Nanobody designs against hydroxymethylpyrimidine kinase

Target, hydroxymethylpyrimidine kinase from Rhodocyclales: MSTQPAPHAVLSFAVSDPSGGGGLQGGLLTIAALGAHPLSVLTGISVRDSVRSEGLQATDGDWVADQARALLEDMPVHAFVIGQLASPENVTEVADVLTDYPDLPVVFAPDPGSAGDPLAEEEMLEALCELLVPQSTVLIADGELARRLTSDEEEQQESDITSAEYARRLLEFGAAQVLLTGAREPGPQLVNTLYGSTGVLRTDAWERLPGSFHGAGDTLAAALATFLAQGMELSAAVHAAQSYTWQALAQGWRPGMGPSFPNRFCTWSRP

Starting nanobody, numbered sequentially rather than by an antibody scheme: DVQLVESGGGLVQPGGSLRLSCAASESIAGIRSLAWYRQGPGEQRELVAVILRGGRALYADSVKGRFTISRDNAKNMVYLLMSNLRPEDTAVYYCNRLLGEPWGQGTQVTVSS

Predicted structure:
């Protein structure tokens, strides 16, 4: 007897965000709100509220690997979404897991964190760039993050390099596509550009929403991974993920003293 | 795997200088980040300096202003110029790609006071 088709499953790797605005929680809520089955690998435990992060404890790498492998050996997974991994050890373990699933979509929204130690930051950036960028179906970054991942020039020379060039370097490092978000561009519109091997694949413009938001990037990444898991064509999935994210932010609310949170159930009917 | 062989260590007085060399068995031109590490007696190996392919260099606070890392992609060489050496710089120094394995033998630097 056939009743309902099983929902597609999306496996999210991220640090816990106890505020619920972003991180693992934000990703899982997005996946569920879009009708997919959310699976989780906890890569770290953060102490934070809506305003600020006060601490982060990375999960041990063997525990990250074990969480992922237990799920993957038990059930089908249709896409991965990779957020903050909290340590270079965890980057290595996640990259190792993904090597066994080369045909599944990987949406990578890098979050190297901020350690305040340039050498520790560079270790993290090195791991992300060498081990996960080459496995990315779509890498999502703004211009500043793309710069941090790819710039190797002395600081004086960096002012001559465009965000488009940083996106091209990410493609050269092995990302299949790069979604370059335009959060820092001036003007009333936010412009996102999808790059592939043949150049610009699409450009989308969105009205800038007033105020500030927590969890927008996590929402975009999880939505994109979900639409890819459900079989949507890449260009259409990128547009749909942006449209969903914009609507979630537009219907957001401010739960505490910090920024607004996305309404991830923005497309659901109210009773 | 790229093999990396360190040399140039020795005994030096406080305030002195040394230049460490690291010779690679294969091209380093494609390696994003190369680094010098050090390990003192009974200590964990620590990252001292990083040099990126395009010339950006990064340093631990303990050596900033005293050490200079460089790389010569054409000669497959990485260098660490150490000046104003202090007794706490005494360690075995290792060259590797950032987060790389395996490790070479290293080169001993001893700053005697």
């Amino acid at each position: 007897m056939s009743t309902q088709p099983a929902p597609h499953a999306v496996l999210s790797f991220a640090v816990s965000d106890p505020s619920g605005g972003g991180g693992l929680q934000g990703g899982l809520l997005t996946i569920a709100a879009l009708g997919a089955h959310p699976l989780s690998v906890l890569t770290g435990i953060s102490v934070r509220d809506s305003v600020r992060s006060e601490g982060l404890q990375a999960t041990d790498g063997d525990w990250v690997a074990d969480q992922a492998r237990a799920l993957l050996e038990d059930m089908p997974v249709h896409a991965f979404v990779i957020g903050q991994l909290a340590s270079p050890e965890n980057v290595t373990e996640v990259a190792d897991v993904l090597t066994d699933y080369p045909d599944l979509p990987v949406v990578f929204a890098p979050d190297p964190g901020s350690a305040g130690d340039p050498l520790a930051e560079e270790e993290m950036l090195e791991a992300l760039c060498e081990l996960l960028v080459p496995q990315s179906t779509v890498l999502i970054a703004d211009g500043e993050l793309a710069r941090r991942l790819t710039s190797d020039e002395e600081e004086q020379q960096e002012s001559d390099i465009t965000s488009a060039e940083y996106a091209r370097r990410l493609l050269e490092f092995g990302a299949a596509q790069v979604l370059l978000t335009g959060a820092r561009e001036p003007g009333p519109q936010l412009v996102n550009t999808l790059y592939g091997s043949t150049g610009v694949l699409r450009t989308d413009a969105w009205e800038r929403l007033p105020g500030s938001f927590h969890g927008a990037g996590d929402t975009l990444a999880a939505a994109l991974a979900t639409f890819l898991a459900q079989g949507m064509e890449l260009s259409a999935a990128v547009h749909a993920a942006q449209s969903y994210t914009w609507q979630a932010l537009a219907q957001g609310w401010r739960p505490g003293m910090g920024p607004s949170f996305p309404n991830r159930f923005c497309t659901w009917s109210r009773p | 795997d790229v093999q990396l062989v360190e040399s140039g260590g020795g005994l030096v007085q406080p305030g002195g200088s040394l230049r460490l060399s690291c010779a690679a068995s294969e091209s380093i031109a494609g390696i994003r980040s190369l680094a010098w590490y050090r390990q003192g007696p009974g200590e964990q190996r620590e990252l001292v300096a990083v040099i990126l392919r395009g010339g950006r260099a990064l340093y631990a606070d303990s050596v900033k202003g005293r050490f200079t890392i460089s790389r010569d992609n054409a000669k497959n060489m990485v260098y660490l110029l150490m000046s104003n050496l202090r007794p706490e710089d005494t360690a075995v120094y290792y060259c590797n790609r950032l987060l790389g394995e395996p490790w070479g033998q290293g080169t001993q630097v001893t700053v005697s006071s």

All structures and outcomes here are model predictions, and none was tested by experiment.

1. L52→I, in CDR2, scored far below the starting nanobody, which remained the parent. Leucine had rested against target E122, on a helix, and D152, in a loop, whereas isoleucine reached only E122. Branching closer to the backbone may have fitted poorly between them, though the small contact changes did not explain so large a drop.

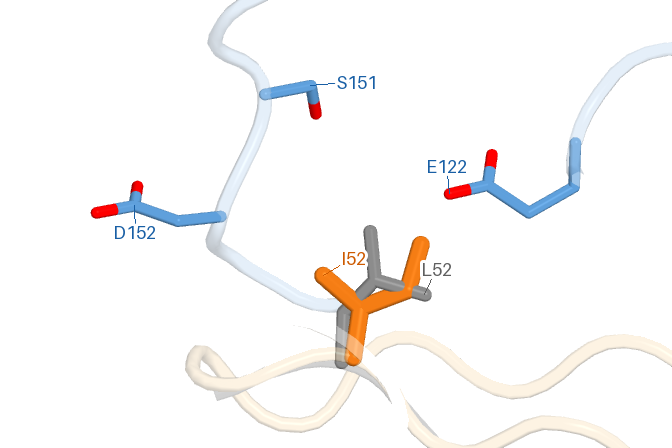
L52→I beside target E122, S151 and D152, with the old side chain gray, the new one orange and target residues blue. Each close-up shows one of several predicted models, with close polar atoms joined by dashes; only those that persist from model to model count as bonds in the text.

2. R53→P/R97→K/L99→Y, spanning CDR2 and CDR3, was predicted to bind far worse and gave no reliable pose. In the parent, binder R53 formed a salt bridge with target D152, binder R97 grazed target E130, and binder L99 lay against target E123 and A127. Proline removed a charge and may have distorted CDR2, but its effect could not be separated from the others.

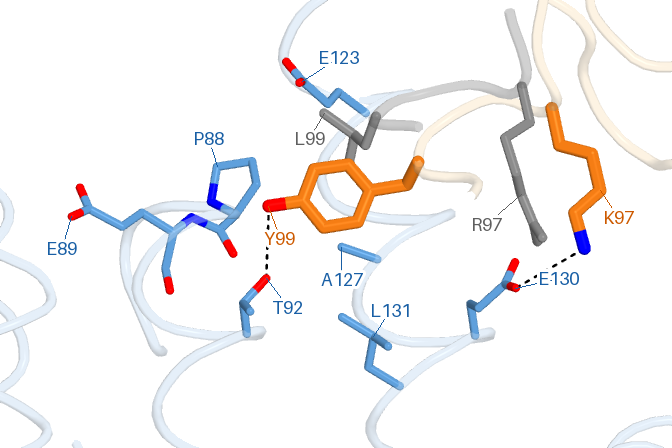
L99→Y and R97→K with target residues including E123, A127 and E130.

3. With R32→A/S33→V/G54→A, predicted affinity fell steeply, and the binder could not be placed with confidence. In the parent's CDR1, R32 paired with target E122 and E126, and S33 hydrogen-bonded to E126. In CDR2, the G54 backbone bonded to target D152. Nonpolar replacements in CDR1 plausibly deprived the helical acids of partners, although no edit was isolated.

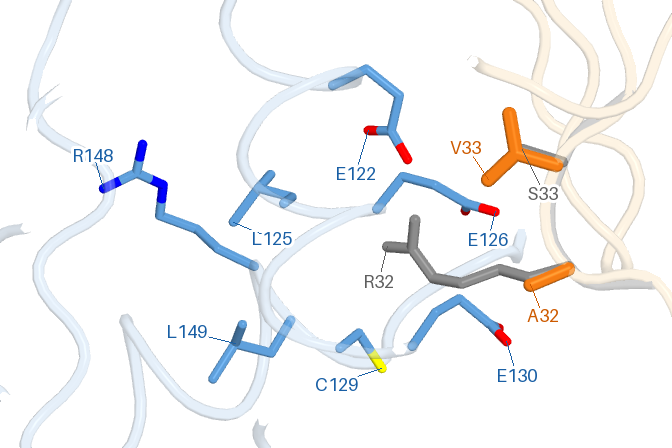
R32→A and S33→V laid onto the parent's pose, near target E122, E126 and L149.

4. S33→A/R56→K/L58→D was predicted to destabilize the complex severely, leaving its geometry uncertain. Alanine removed the hydroxyl that bonded to target E126, lysine replaced an arginine that engaged the target's D152 loop, and aspartate replaced a leucine lying against target E122. Repulsion between the aspartate and E122 was one possible cause.

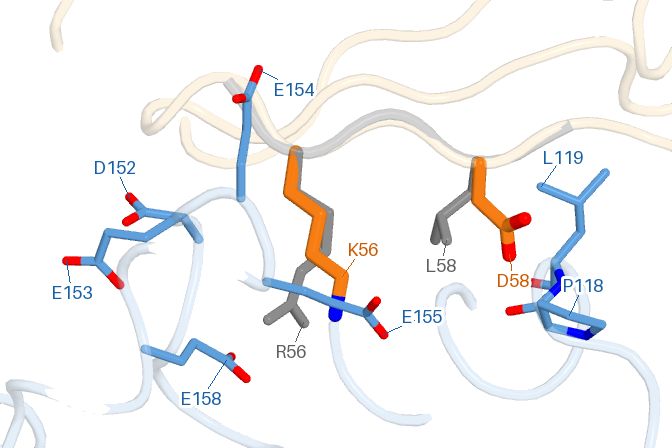
R56→K and L58→D laid onto the parent's pose, near target P118, L119, D152 and E158.

5. R32→M/L52→I/L98→H scored far below the parent, with no dependable pose. Methionine could not keep the salt bridges of binder R32, and histidine put a polar ring where binder L98 had covered target E122, E123 and E126. L52→I had already been costly alone, so the share of the other edits was unclear.

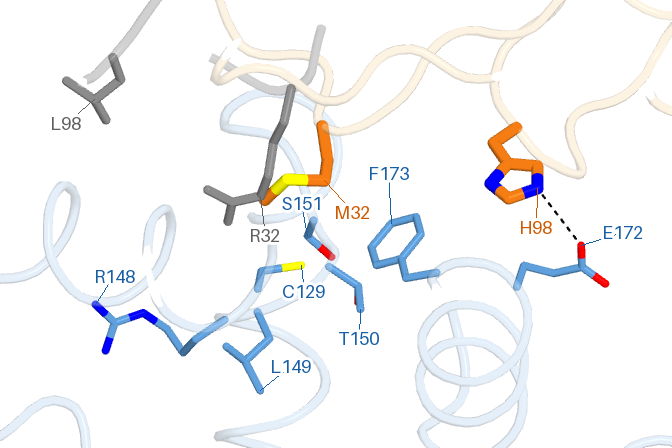
R32→M and L98→H with target residues including C129, L149 and F173.

6. R56→K alone, in CDR2, improved predicted binding and became the parent. Arginine had hydrogen-bonded to target S151 and the E153 backbone and formed a salt bridge with E158. Lysine gave these up, kept the backbone hydrogen bond with target D152 and settled against that residue, still close to the like charge of target R147. The contacts did not readily explain the gain.

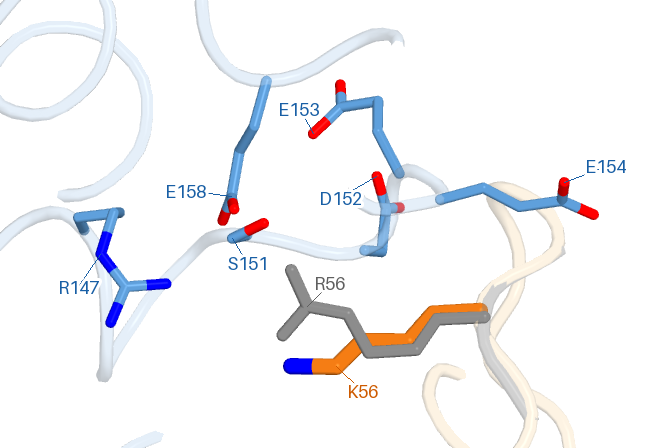
R56→K among target R147, S151, D152, E153 and E158.

7. L58→V, also in CDR2, was predicted to bind better and was carried forward with K56. Leucine had touched only target E122, while valine also met P118 and L119, nonpolar partners suited to its methyl groups. Binder K56 gained a salt bridge to E122 as binder R32 lost its own and L52 lost contact there. Binder L99 also reached target E126. The shorter side chain may have let the nanobody seat more snugly on the helix.

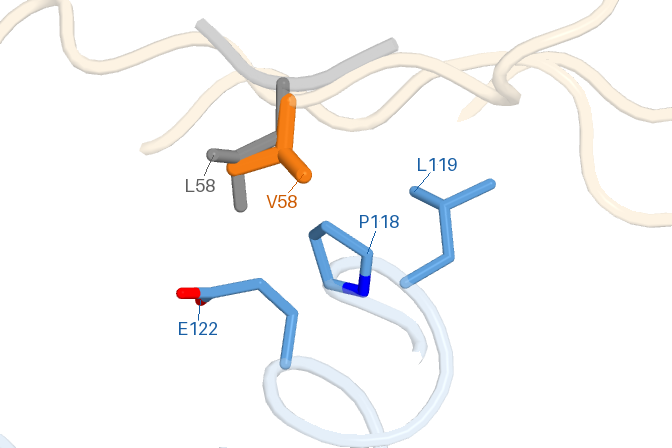
L58→V beside target P118, L119 and E122.

8. R32→I/S33→G/L99→T greatly reduced predicted binding, and no trustworthy pose emerged. The edits removed both CDR1 side chains that bonded to target E126 and shortened the CDR3 leucine lying across target E123, E126 and A127. Either the lost polar bonds or the lost packing could have been responsible.

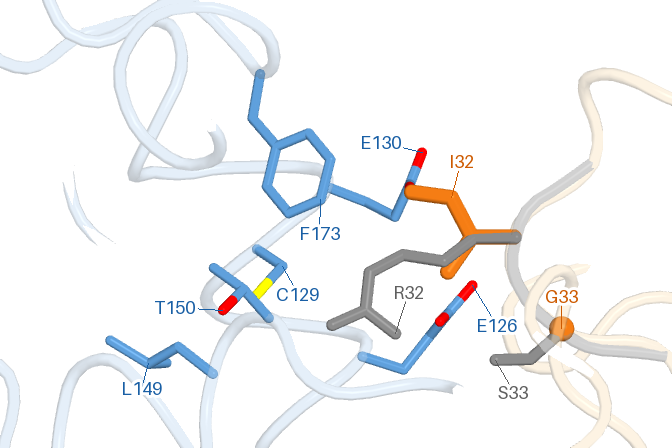
R32→I and S33→G laid onto the parent's pose, near target E126, C129 and L149.

9. With L52→K/G54→Y/Y59→V, all in CDR2, predicted affinity rose, and this design became the parent. Binder K52 kept leucine's contact with target D152 and added salt bridges to E122 and E126. Binder Y54 lay against target D152, E153 and R169, where glycine had offered only a backbone bond to D152. Binder position 59 merely brushed target L119 before and after. Meanwhile, binder R32 traded packing against target E126 and C129 for D152 and F173, gaining a salt bridge to D152. Charge pairing and the added ring both plausibly helped, but this design did not separate them.

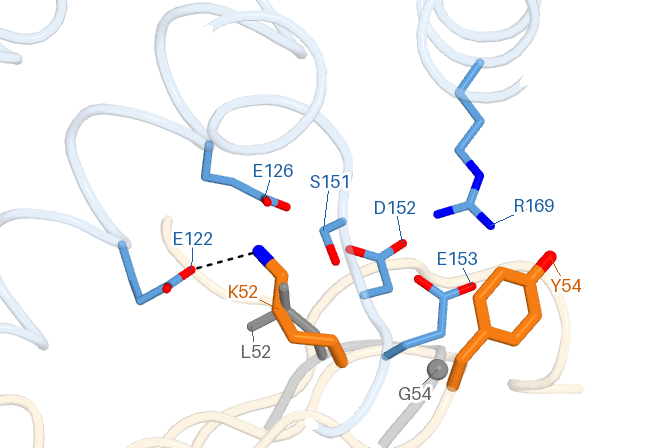
G54→Y and L52→K with target E122, E126, D152, E153 and R169.

10. S33→G, in CDR1, scored below the parent. Serine had hydrogen-bonded to target E126, which glycine scarcely reached. The hydroxyl therefore appeared useful even with binder R32 and K52 engaging the same glutamate.

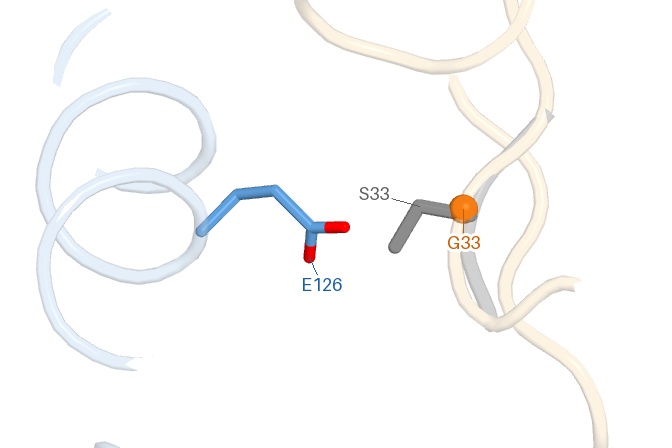
S33→G next to target E126.

11. K56→N was predicted to bind much worse. Asparagine preserved the backbone bond with target D152 and the packing against D152 and E153, but lost the salt bridge to E122. Nearby, binder G55 lost its backbone bond to D152, and binder R53 parted from target E172 and R169. Taken with design 6, this suggested that the site favored a positive charge, with lysine fitting better than arginine.

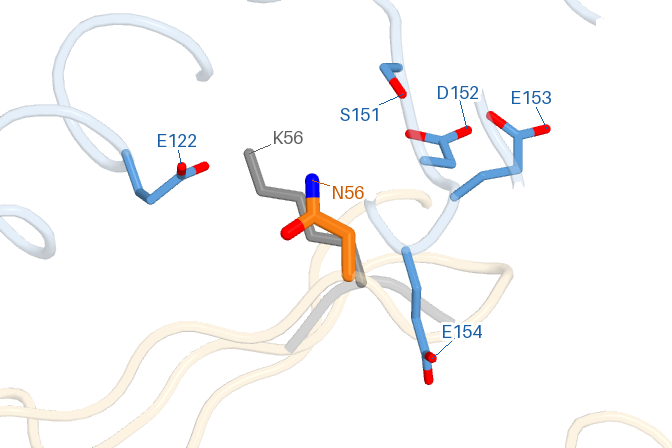
K56→N with target E122, D152 and E153.

12. R32→I, this time alone, sharply reduced predicted binding. Arginine had linked target E126 and D152 through salt bridges, hydrogen-bonded to the L149 backbone and leaned on F173. Isoleucine retained only the F173 contact, and binder R53 again lost its pairing with target E172. A short nonpolar side chain apparently could not tie the helix and loop together as arginine had.

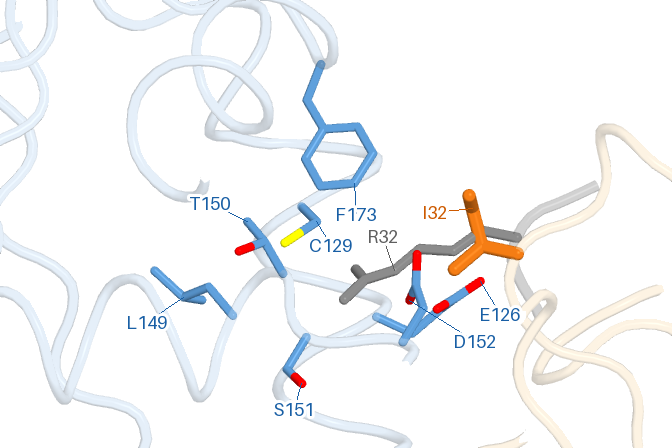
R32→I among target E126, L149, D152 and F173.

13. Y54→N was predicted to destabilize the complex strongly. Asparagine hydrogen-bonded to the backbone of target S151 and E153 and still touched D152, but the backbone bond with D152 and the packing against E153 and R169 were gone. Binder R32 shifted away from target F173, and binder R53 lost target E172. The new polar bonds seemingly did not make up for the broad surface of the ring.

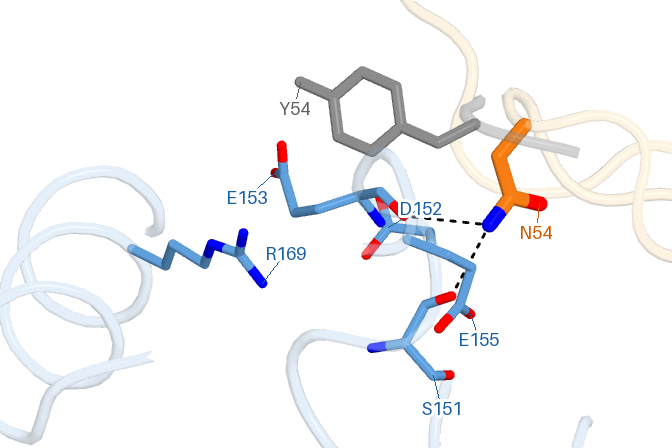
Y54→N near target S151, D152, E153 and R169.

14. With R32→L, predicted affinity fell far below the parent's. Leucine only skimmed target E126, E130 and F173, keeping none of arginine's polar bonds, and binder R53 lost its salt bridge to target E172. The similar results for leucine and isoleucine pointed to missing charge and reach more than to branching.

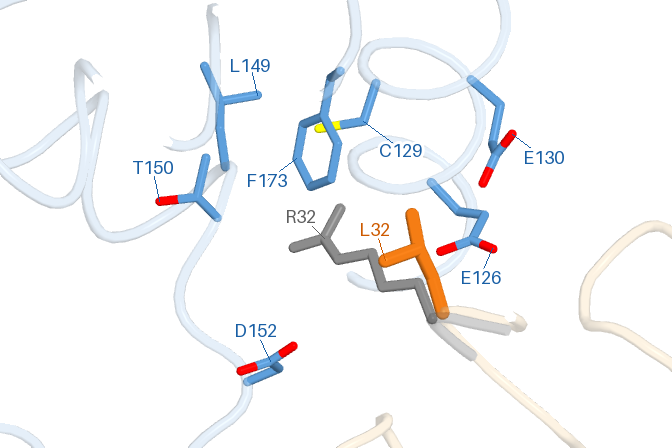
R32→L with target E126, E130, D152 and F173.

15. R53→Y, in CDR2, scored far below the parent. Arginine had paired with target D152 and E172 and rested on F173, despite the nearby positive charge of target R169. Tyrosine held no lasting contact, and binder R32 and K52 also lost their contacts with D152. The arginine's salt bridges probably outweighed the repulsion and helped position its neighbors.

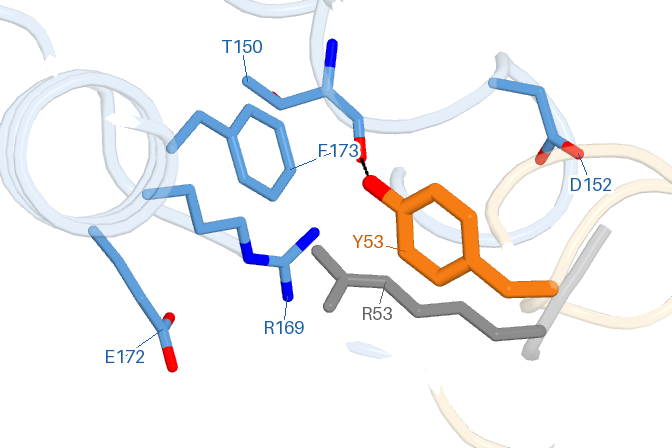
R53→Y beside target D152, R169, E172 and F173.

16. L98→F, in CDR3, was predicted to bind far worse. Leucine had spanned target E122, E123 and E126, whereas phenylalanine missed E122. Binder L47 and L99 lost target E123, binder V50 lost target L119, and binder D61 came near the like charge of target D117. The bulkier ring may have pried this face away from the helix.

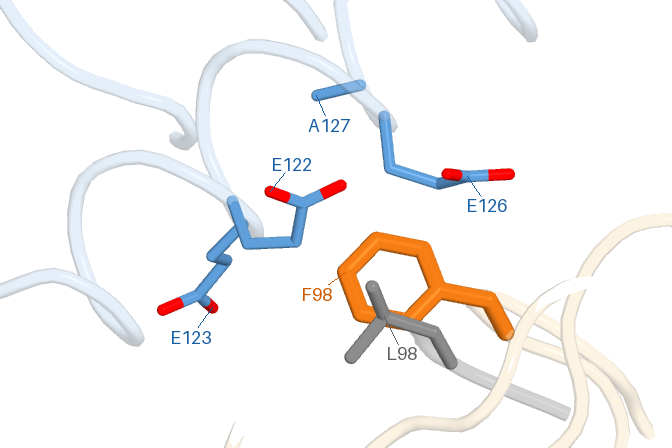
L98→F against target E122, E123, E126 and A127.

Design 9 was the best overall, carrying L52→K/G54→Y/R56→K/L58→V/Y59→V. It scored far above the start and had a confidently predicted interface.

Final sequence: DVQLVESGGGLVQPGGSLRLSCAASESIAGIRSLAWYRQGPGEQRELVAVIKRYGKAVVADSVKGRFTISRDNAKNMVYLLMSNLRPEDTAVYYCNRLLGEPWGQGTQVTVSS

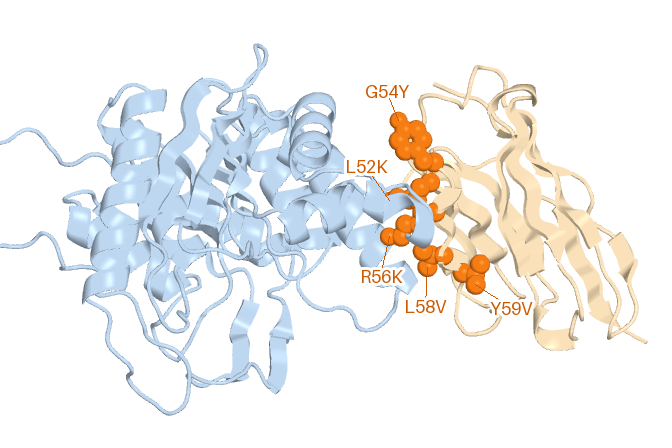
The final complex, with the target pale blue, the binder pale orange and side chains that differ from the start as orange spheres.

Against this acidic site, the predictions favored well-placed positive charge: binder R32 between target E126 and D152, binder K52 and K56 at target E122, and binder R53 between target D152 and E172. They also favored a hydroxyl at binder position 33 for target E126, and tyrosine at binder position 54, with the backbone of positions 54 to 56 bonded to target D152. Along the target helix from P118 to A127, the preferred design used aliphatic side chains, namely binder L47, V50, L98, L99 and a compact V58. The contributions of K52 and V59 were never isolated. The predictions argued against nonpolar replacements for R32, neutral ones at 53 or 56, glycine at 33, isoleucine at 52, asparagine at 54 and a bulky ring at 98.